# Fitting a helical minibinder to MMS19

A tyrosine sits among valine, leucine and isoleucine side chains on a helical face of MMS19, a nucleotide excision repair protein from rosids. This greasy strip, bordered by charged residues, is the target site for a 67-residue minibinder.

Target sequence: MEDVNQLFDAAFEFAHYPGPQGDSSVKEFLDRFPLPVIFNALQTETDIPGFENTLVTCLERVFKTKYGASLIPHYMPVLQAGLKSNSAVVKSLACKTVTSLLENRDANDVSPVQLIVSNGIYPLLLEYIIKSDDEVANAASETIKSVARFPDAMVCV

Starting binder: MNEWEEFLEYLKAMMIEIKAQQAADKGEEISPEVVEYFKGASEEEALEKIEPLLDSYMEDRKRRRAQ

This is the structural model for those sequences.
């Protein structure tokens, strides 16, 4: 209970901070609340209004940084689970996180295309472009365009 | 099939499905000629065509939603 409230308060401040968020601030935040703690909290039923949206916004900002994006390859099963979520905001976050992985490829040694294919992400993106609401469909569309933009850097085989 | 080749096959399948949906929105079936065109597309053709096709499809979705 108290840990969930502490996380929410910190995530709210982080998500809505009007100034720039960089690698330093992300490292500091994740030192207090590691990604597994945040992911577990997203799966937890709470009475806190806006809890899911706040954590989703927080993670979006985390993964847009170079440091945060460098962590994504360690959590591909969680990313896949997010793509399969019943929550549109979690699905949208998962799509945006795939985009962050692609846009920050210099932060990772493993090919983002290899990660996307080997974890079965591409068929889910097609499904979402066709069948999901506009938020998820638009995010999935941007993700596919991001993959298509990096053929030379992705194809080292 | 390597991962990149698998991605390209999924990309072609996606383009066919989008064209099929666009035809269905008009009460039509996708023409076999369109299906064969995308099935036979080279890597270069597929990568060139995907972005404009997605942009067009997303605009079509916006028009349907506005109705």
């Amino acid at each position: 209970m108290e840990d969930v409230n502490q996380l929410f308060d910190a995530a709210f401040e982080f998500a809505h901070y009007p100034g720039p968020q960089g690698d330093s601030s992300v490292k500091e935040f994740l030192d207090r609340f590691p990604l597994p703690v945040i992911f577990n909290a997203l799966q937890t039923e709470t009475d806190i209004p806006g809890f899911e949206n706040t954590l989703v916004t927080c993670l979006e900002r985390v993964f847009k940084t170079k440091y945060g994006a460098s962590l994504i390859p360690h959590y591909m099963p969680v990313l896949q689970a997010g793509l399969k979520s019943n929550s549109a905001v979690v699905k949208s976050l998962a799509c945006k996180t795939v985009t962050s992985l692609l846009e920050n490829r210099d932060a990772n040694d493993v090919s983002p295309v290899q990660l996307i294919v080997s974890n079965g992400i591409y068929p889910l993106l097609l499904e979402y472009i066709i069948k999901s609401d506009d938020e998820v469909a638009n995010a999935a569309s941007e993700t596919i365009k991001s993959v298509a933009r990096f053929p030379d850097a992705m194809v080292c085989v | 099939m390597n991962e990149w080749e698998e991605f390209l096959e999924y990309l072609k399948a996606m383009m066919i499905e989008i064209k099929a949906q666009q035809a269905a929105d008009k009460g039509e079936e996708i023409s076999p000629e369109v299906v064969e065109y995308f099935k036979g597309a080279s890597e270069e053709e597929a990568l060139e065509k995907i972005e404009p096709l997605l942009d067009s499809y997303m605009e079509d979705r916006k028009r349907r939603r506005a109705q």

All effects on binding are estimated from modeled structures, and none has been tested experimentally. The binder meets the target with helices 1 and 3, and every residue numbered above 100 belongs to the target. Each mutant is compared with the parent, the best design so far, and its mutations are kept only if it becomes the new parent.

## 1. Y10F/M14L

Y10F/M14L is predicted to be neutral, so the starting design remains the parent. On helix 1, Phe10 stays against the target's Tyr122 and trades Pro123 for Leu126 and Ile144. Leu14 meets the same hydrophobic residues as methionine did.

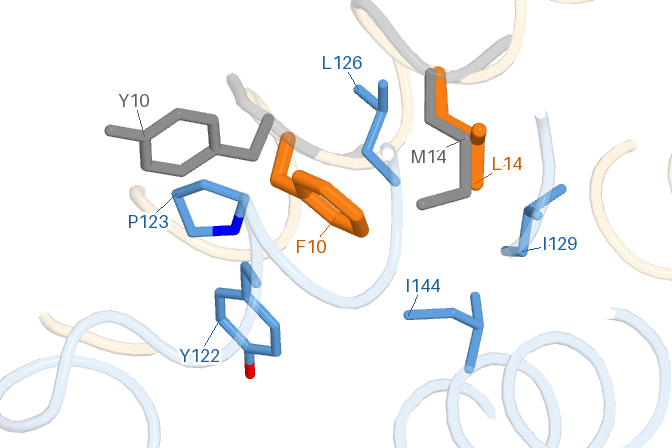
Y10F and M14L near Tyr122, Pro123, Leu126, Ile129 and Ile144, with old side chains gray, new ones orange and target residues blue. Only one of the repeated predictions is pictured each time, with dashes for its possible hydrogen bonds; a bond that most other predictions lack is treated as absent in the text.

## 2. Y10F/M58L

With Y10F/M58L, computed binding goes up, and this mutant becomes the parent. Phe10 touches Tyr122 and Leu126. On helix 3, Leu58 keeps methionine's contact with Ala137 but leaves the polar Asn138 and Ser141. Both residues may suit their nonpolar neighbors better, though neither mutation is tested alone.

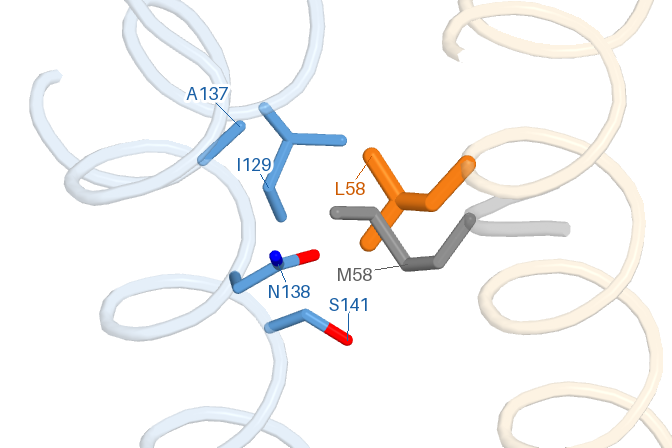
M58L beside the target's Ala137, Asn138 and Ser141.

## 3. W4I/L11Y

Predicted affinity decreases sharply with W4I/L11Y. Ile4 touches Met154, whereas tryptophan lay against Pro151. Leu11 only grazed Ile144, but Tyr11 contacts Ile144 and Val147 and hydrogen-bonds to the target backbone. Its bulk may shift the binder, since Phe7 loses Ala148 and Leu58 loses Ala137.

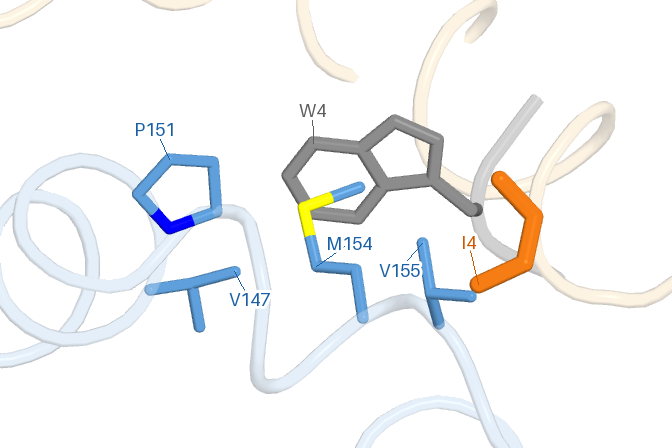
W4I with the target's Val147, Pro151, Met154 and Val155.

## 4. E17Q/L54F

E17Q/L54F is expected to hurt badly. Gln17 gives up glutamate's contact with Ile130, while Phe54 keeps Ile129 and Ile144 but exchanges Lys145 for Ser141. The binder's Phe7, Phe10 and Met14 also lose contacts, suggesting that the ring crowds the interface.

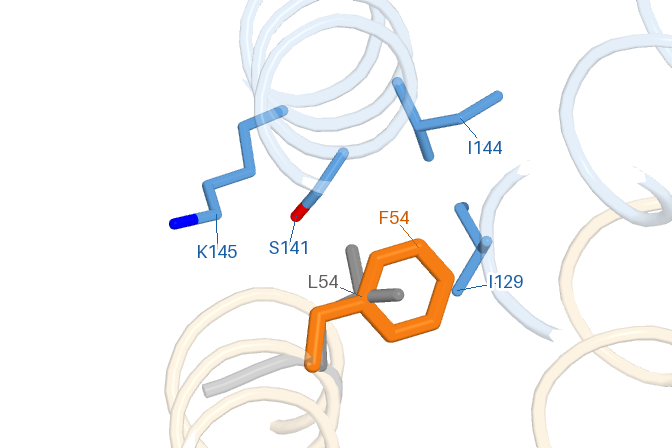
L54F among the target's Ile129, Ser141, Ile144 and Lys145.

## 5. M14L/E51D

M14L/E51D leaves computed binding about level, and the parent stays. Leu14 loses Ile144, which the binder's Phe10 picks up. The shorter Asp51 still touches Lys145 but drops the salt bridge to Arg149, so that ion pair appears dispensable.

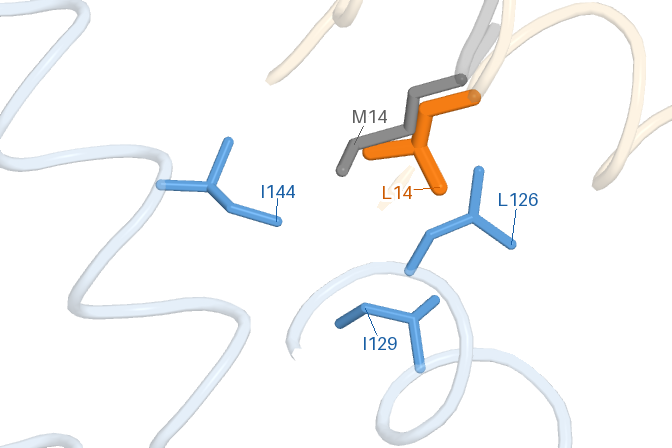
M14L facing the target's Leu126, Ile129 and Ile144.

## 6. L58S/R61A

The L58S/R61A mutant underperforms in silico. Arg61 had formed a salt bridge with Asp134 and hydrogen bonds to the backbone of Ile129, Ile130, Ser132 and Asp133, where a target helix runs into a loop. Alanine's methyl group can supply neither, and Ser58 also gives up the nonpolar contact with Ala137.

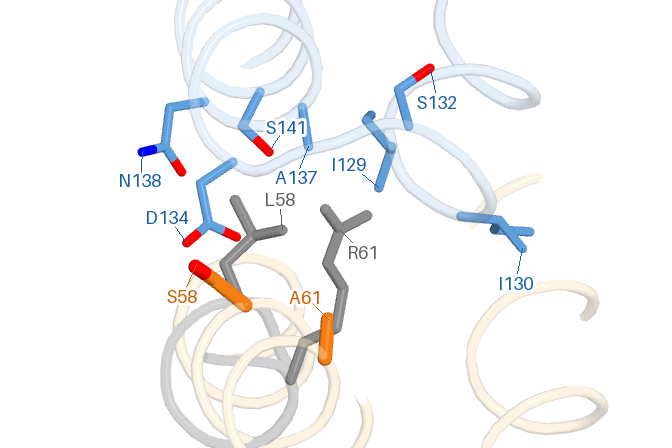
L58S and R61A near the target's Ile129, Ile130, Ser132, Asp134 and Ala137.

## 7. E51D/Y57F/E59A/K62A

E51D/Y57F/E59A/K62A is predicted to be beneficial, and all four mutations carry forward. Phe57 rests on Ile129 and Ile130 as tyrosine did, and Asp51 again loses Arg149. Positions 59 and 62 have little or no target contact before or after. Shedding a hydroxyl beside two isoleucines could help, but the contacts do not explain the gain.

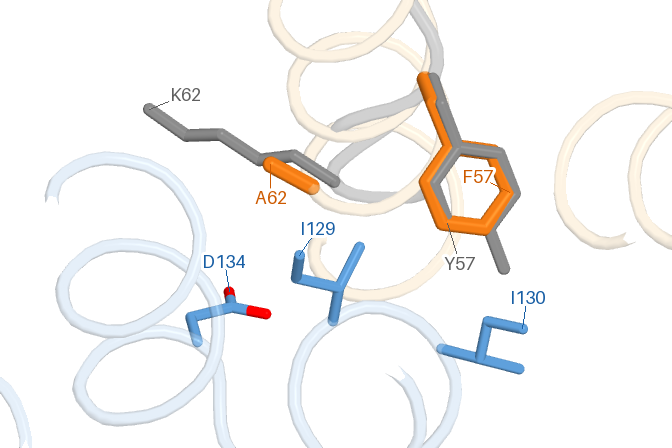
Y57F and K62A with the target's Ile129, Ile130 and Asp134.

## 8. E3M/R61K

Computed binding goes down steeply for E3M/R61K. Met3 keeps Gln114 and adds Val117. Lys61 retains the backbone hydrogen bonds but loses the Asp134 salt bridge. That loss is the likelier cause, as a single amine cannot span as many partners as arginine's broad guanidinium group.

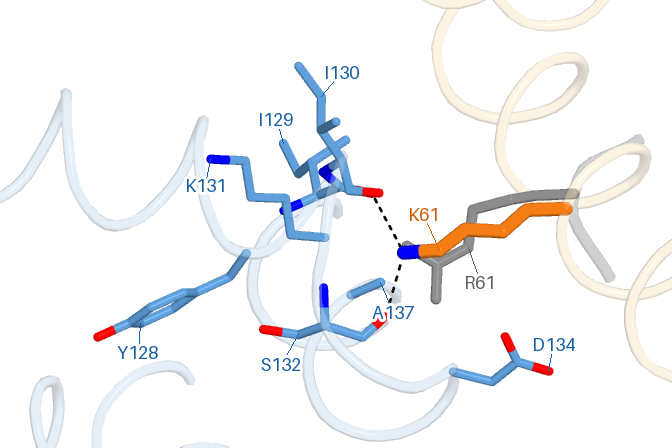
R61K beside the target's Ile129, Ile130, Ser132 and Asp134.

## 9. F7I/L47A

F7I/L47A is predicted to be strongly deleterious. Phe7 had reached Tyr122, Val147 and Ala148, whereas Ile7 meets Val113, and Ala47 hardly reaches leucine's old partner, Ala148. New contacts form elsewhere, but they apparently cannot compensate for shrinking two hydrophobic side chains.

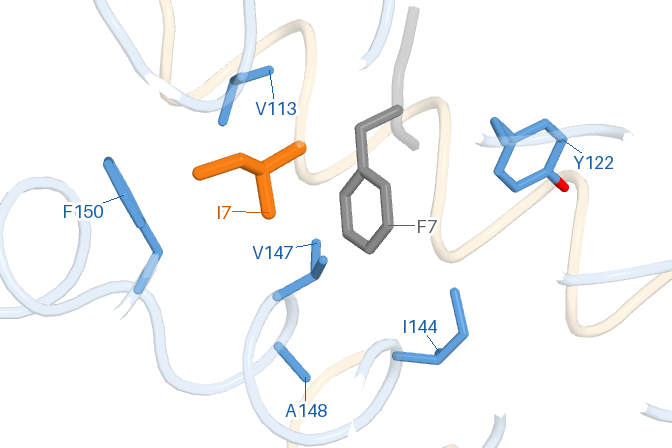
F7I among the target's Val113, Tyr122, Val147 and Ala148.

## 10. E6G/L47M

In silico, E6G/L47M underperforms by a wide margin. Met47 touches Ala148 just as leucine did, while Gly6 loses glutamate's contact with Val117. Glycine may also destabilize helix 1, a cost that contacts alone would not reveal.

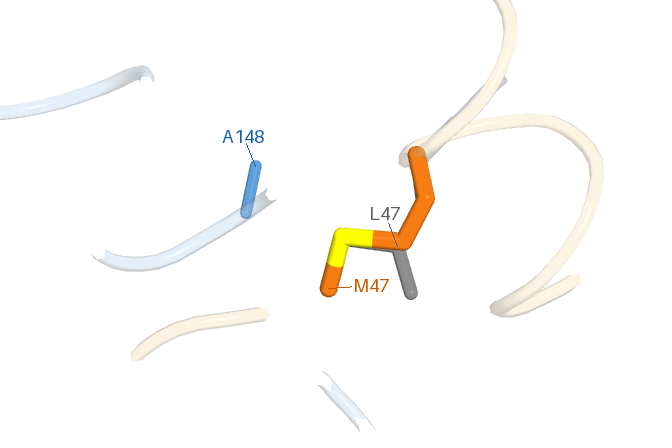
L47M next to the target's Ala148.

## 11. E3L/E17R

Predicted affinity increases with E3L/E17R, making it the new parent. Glu3 touched only Gln114, but Leu3 also covers Val113 and Val117. Arg17 keeps Leu126 and extends to Ile130. Both plausibly bury more hydrophobic target surface, though their shares cannot be separated.

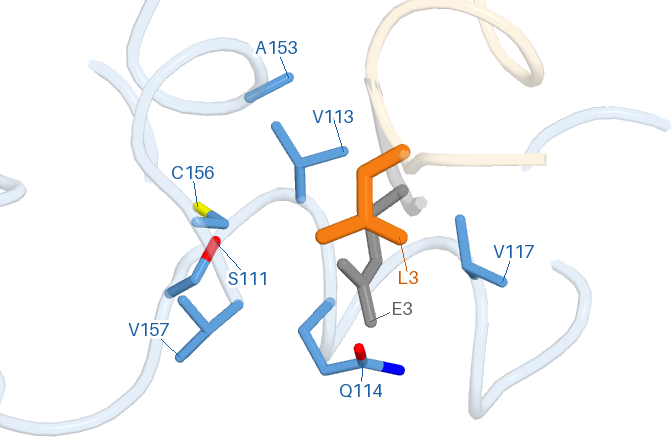
E3L near the target's Val113, Gln114 and Val117.

## 12. D55E/F57M

D55E/F57M is expected to hurt considerably. Glu55 preserves the salt bridge to Lys145, but Met57 holds only Ile130, where the ring also covered Ile129. The binder's Arg65 loses its salt bridge to Asp133 as well. A flexible chain may be a poor substitute for a flat ring here.

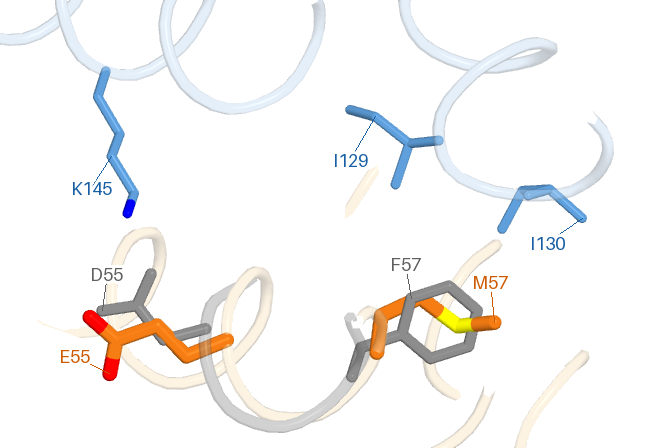
D55E and F57M with the target's Ile129, Ile130 and Lys145.

## 13. F7R/L54I/D55A/R61N

For F7R/L54I/D55A/R61N, computed binding goes down drastically. The mutant cannot be placed reliably on the target, so its contacts are unknown. In the parent, Phe7 and Leu54 supply hydrophobic contacts while Asp55 and Arg61 form salt bridges, and replacing them together probably removes too much support.

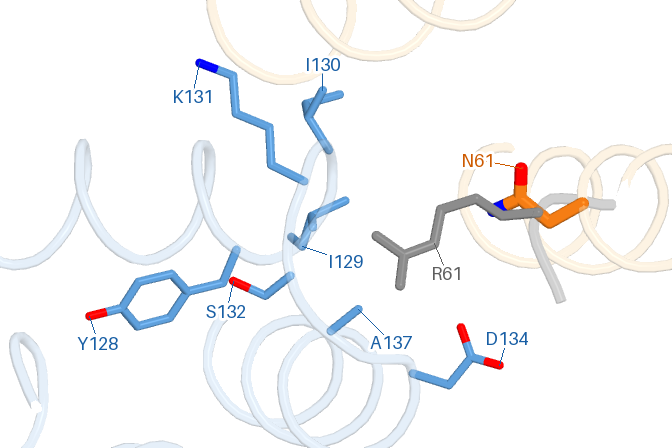
R61N, with the mutant laid onto the parent's pose, near the target's Ile129, Ile130, Ser132 and Asp134.

## 14. E6Q/L54F

E6Q/L54F brings a large decrease in predicted affinity. Gln6 largely withdraws from Val117, while Phe54 keeps all of leucine's partners and adds Ser141. The contacts hardly account for the drop, but both mutants with Phe54 fare poorly, hinting that the ring is too bulky.

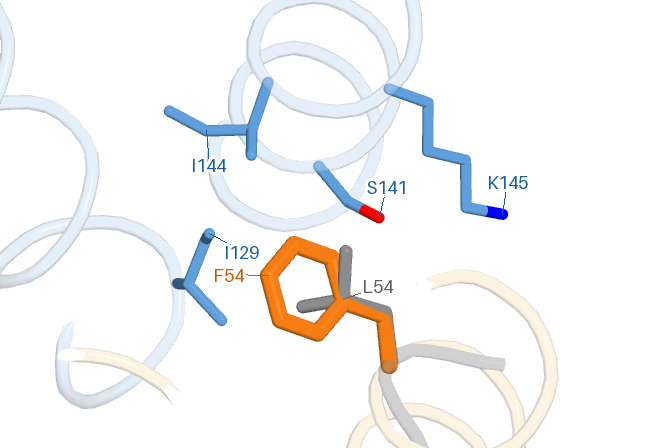
L54F against the target's Ile129, Ser141, Ile144 and Lys145.

## 15. F7R/L58E

The F7R/L58E pair is predicted to be highly deleterious. Arg7 trades the ring's nonpolar contacts for a hydrogen bond to the Ala148 backbone, and Glu58 trades Ala137 for a hydrogen bond to Ser141. These bonds probably do not repay the cost of stripping water from two charges.

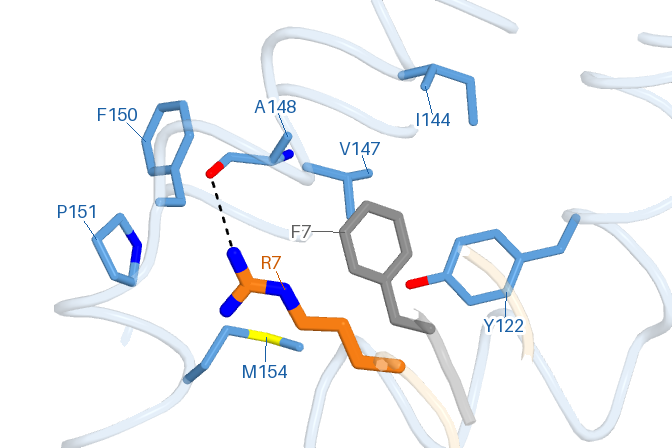
F7R among the target's Tyr122, Ile144, Val147 and Ala148.

## 16. M14Y/R65K

M14Y/R65K greatly underperforms the parent in silico. Tyr14 keeps Leu126 and Ile144, but the binder's Phe10 loses both, perhaps displaced by the new ring. Lys65 pairs with Asp134 alone, whereas arginine also engaged Asp133.

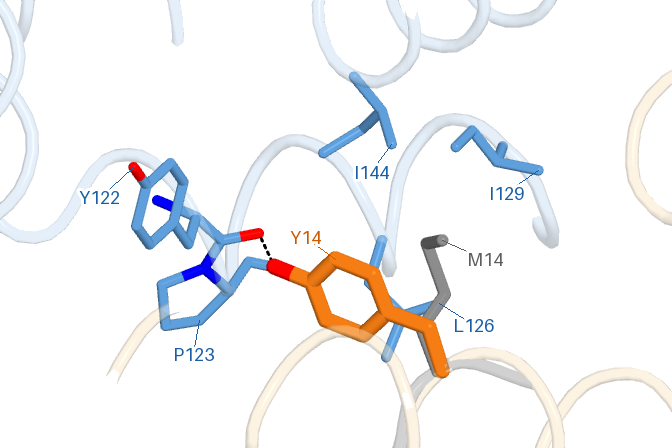
M14Y beside the target's Tyr122, Leu126, Ile129 and Ile144.

## 17. F10D/A62K

With F10D/A62K, predicted affinity decreases steeply. Asp10 stays by Tyr122 but loses Leu126 and Ile144, while residue 62 still only brushes Asp134. A short, charged side chain facing the hydrophobic strip is the more plausible problem.

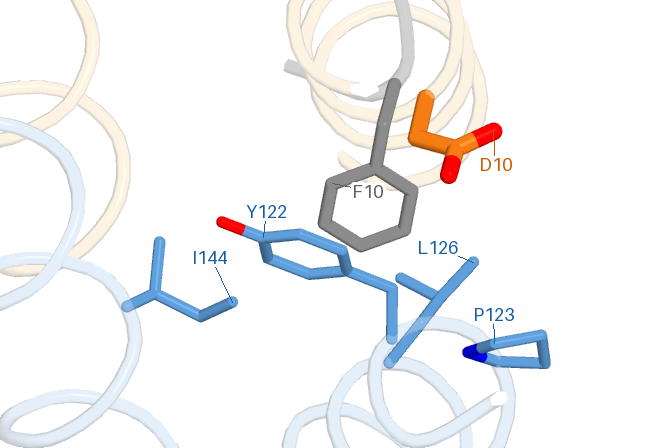
F10D with the target's Tyr122, Pro123, Leu126 and Ile144.

## 18. L3M/E6Q/M14L/A46V

L3M/E6Q/M14L/A46V is expected to hurt. Met3 adds Met154 and Leu14 adds Ile129, while residue 46 remains off the interface. Against those gains, Gln6 slips from Val117 and the binder's Leu54 loses Ile144, which may matter more.

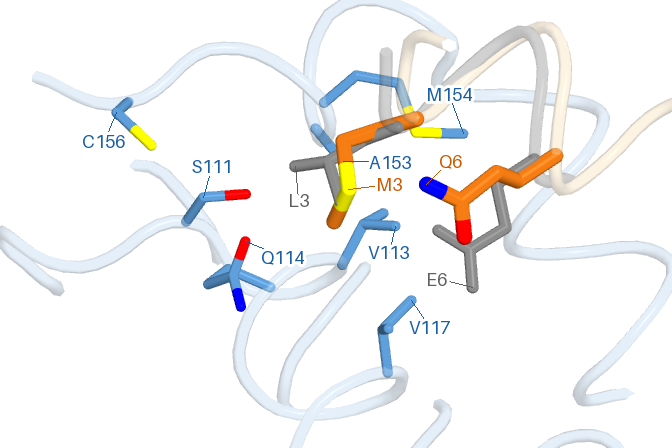
L3M and E6Q near the target's Val113, Gln114, Val117 and Met154.

## What this target wants from a binder

The best design is mutant 11, which carries E3L/Y10F/E17R/E51D/Y57F/M58L/E59A/K62A. It far outperforms the starting binder in silico, and its interface is modeled with confidence.

Final binder: MNLWEEFLEFLKAMMIRIKAQQAADKGEEISPEVVEYFKGASEEEALEKIDPLLDSFLADRARRRAQ

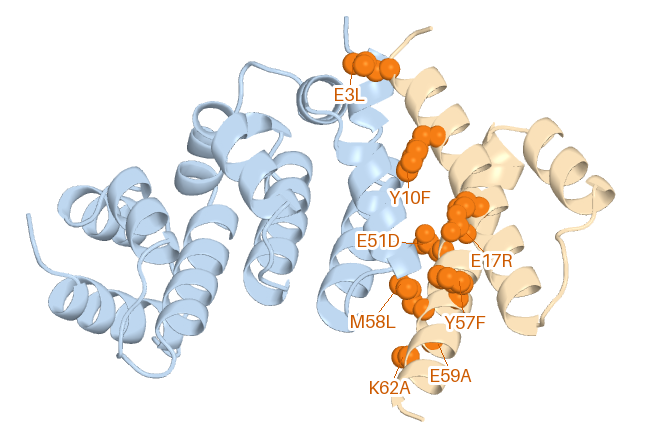
The final complex, with the target pale blue, the binder pale orange and side chains that differ from the start as orange spheres.

On helix 1, the predictions favor a hydrophobic face: Leu3 against the target's Val113 and Val117, Phe7 and Phe10 around Tyr122, and methionine or leucine at position 14 beside Leu126. Glu6 and Arg17 flank this face, reaching Val117 and Ile130 respectively.

On helix 3, they favor Leu54 against Ile129 and Ile144, an aromatic ring at position 57 over Ile129 and Ile130, and Leu58 on Ala137. Charges fit at the border, where Asp55 pairs with Lys145 and Arg65 with Asp133 and Asp134, while Arg61 engages both Asp134 and the target backbone.

The predictions disfavor charges at positions 7, 10 and 58, bulky rings at 11, 14 and 54, glycine or glutamine at 6, and shorter replacements for Arg61 or Arg65. Because these mutations all came in combinations, each preference is an inference. Overall, the models favor matching the size and polarity of each part of the site over simply adding contacts.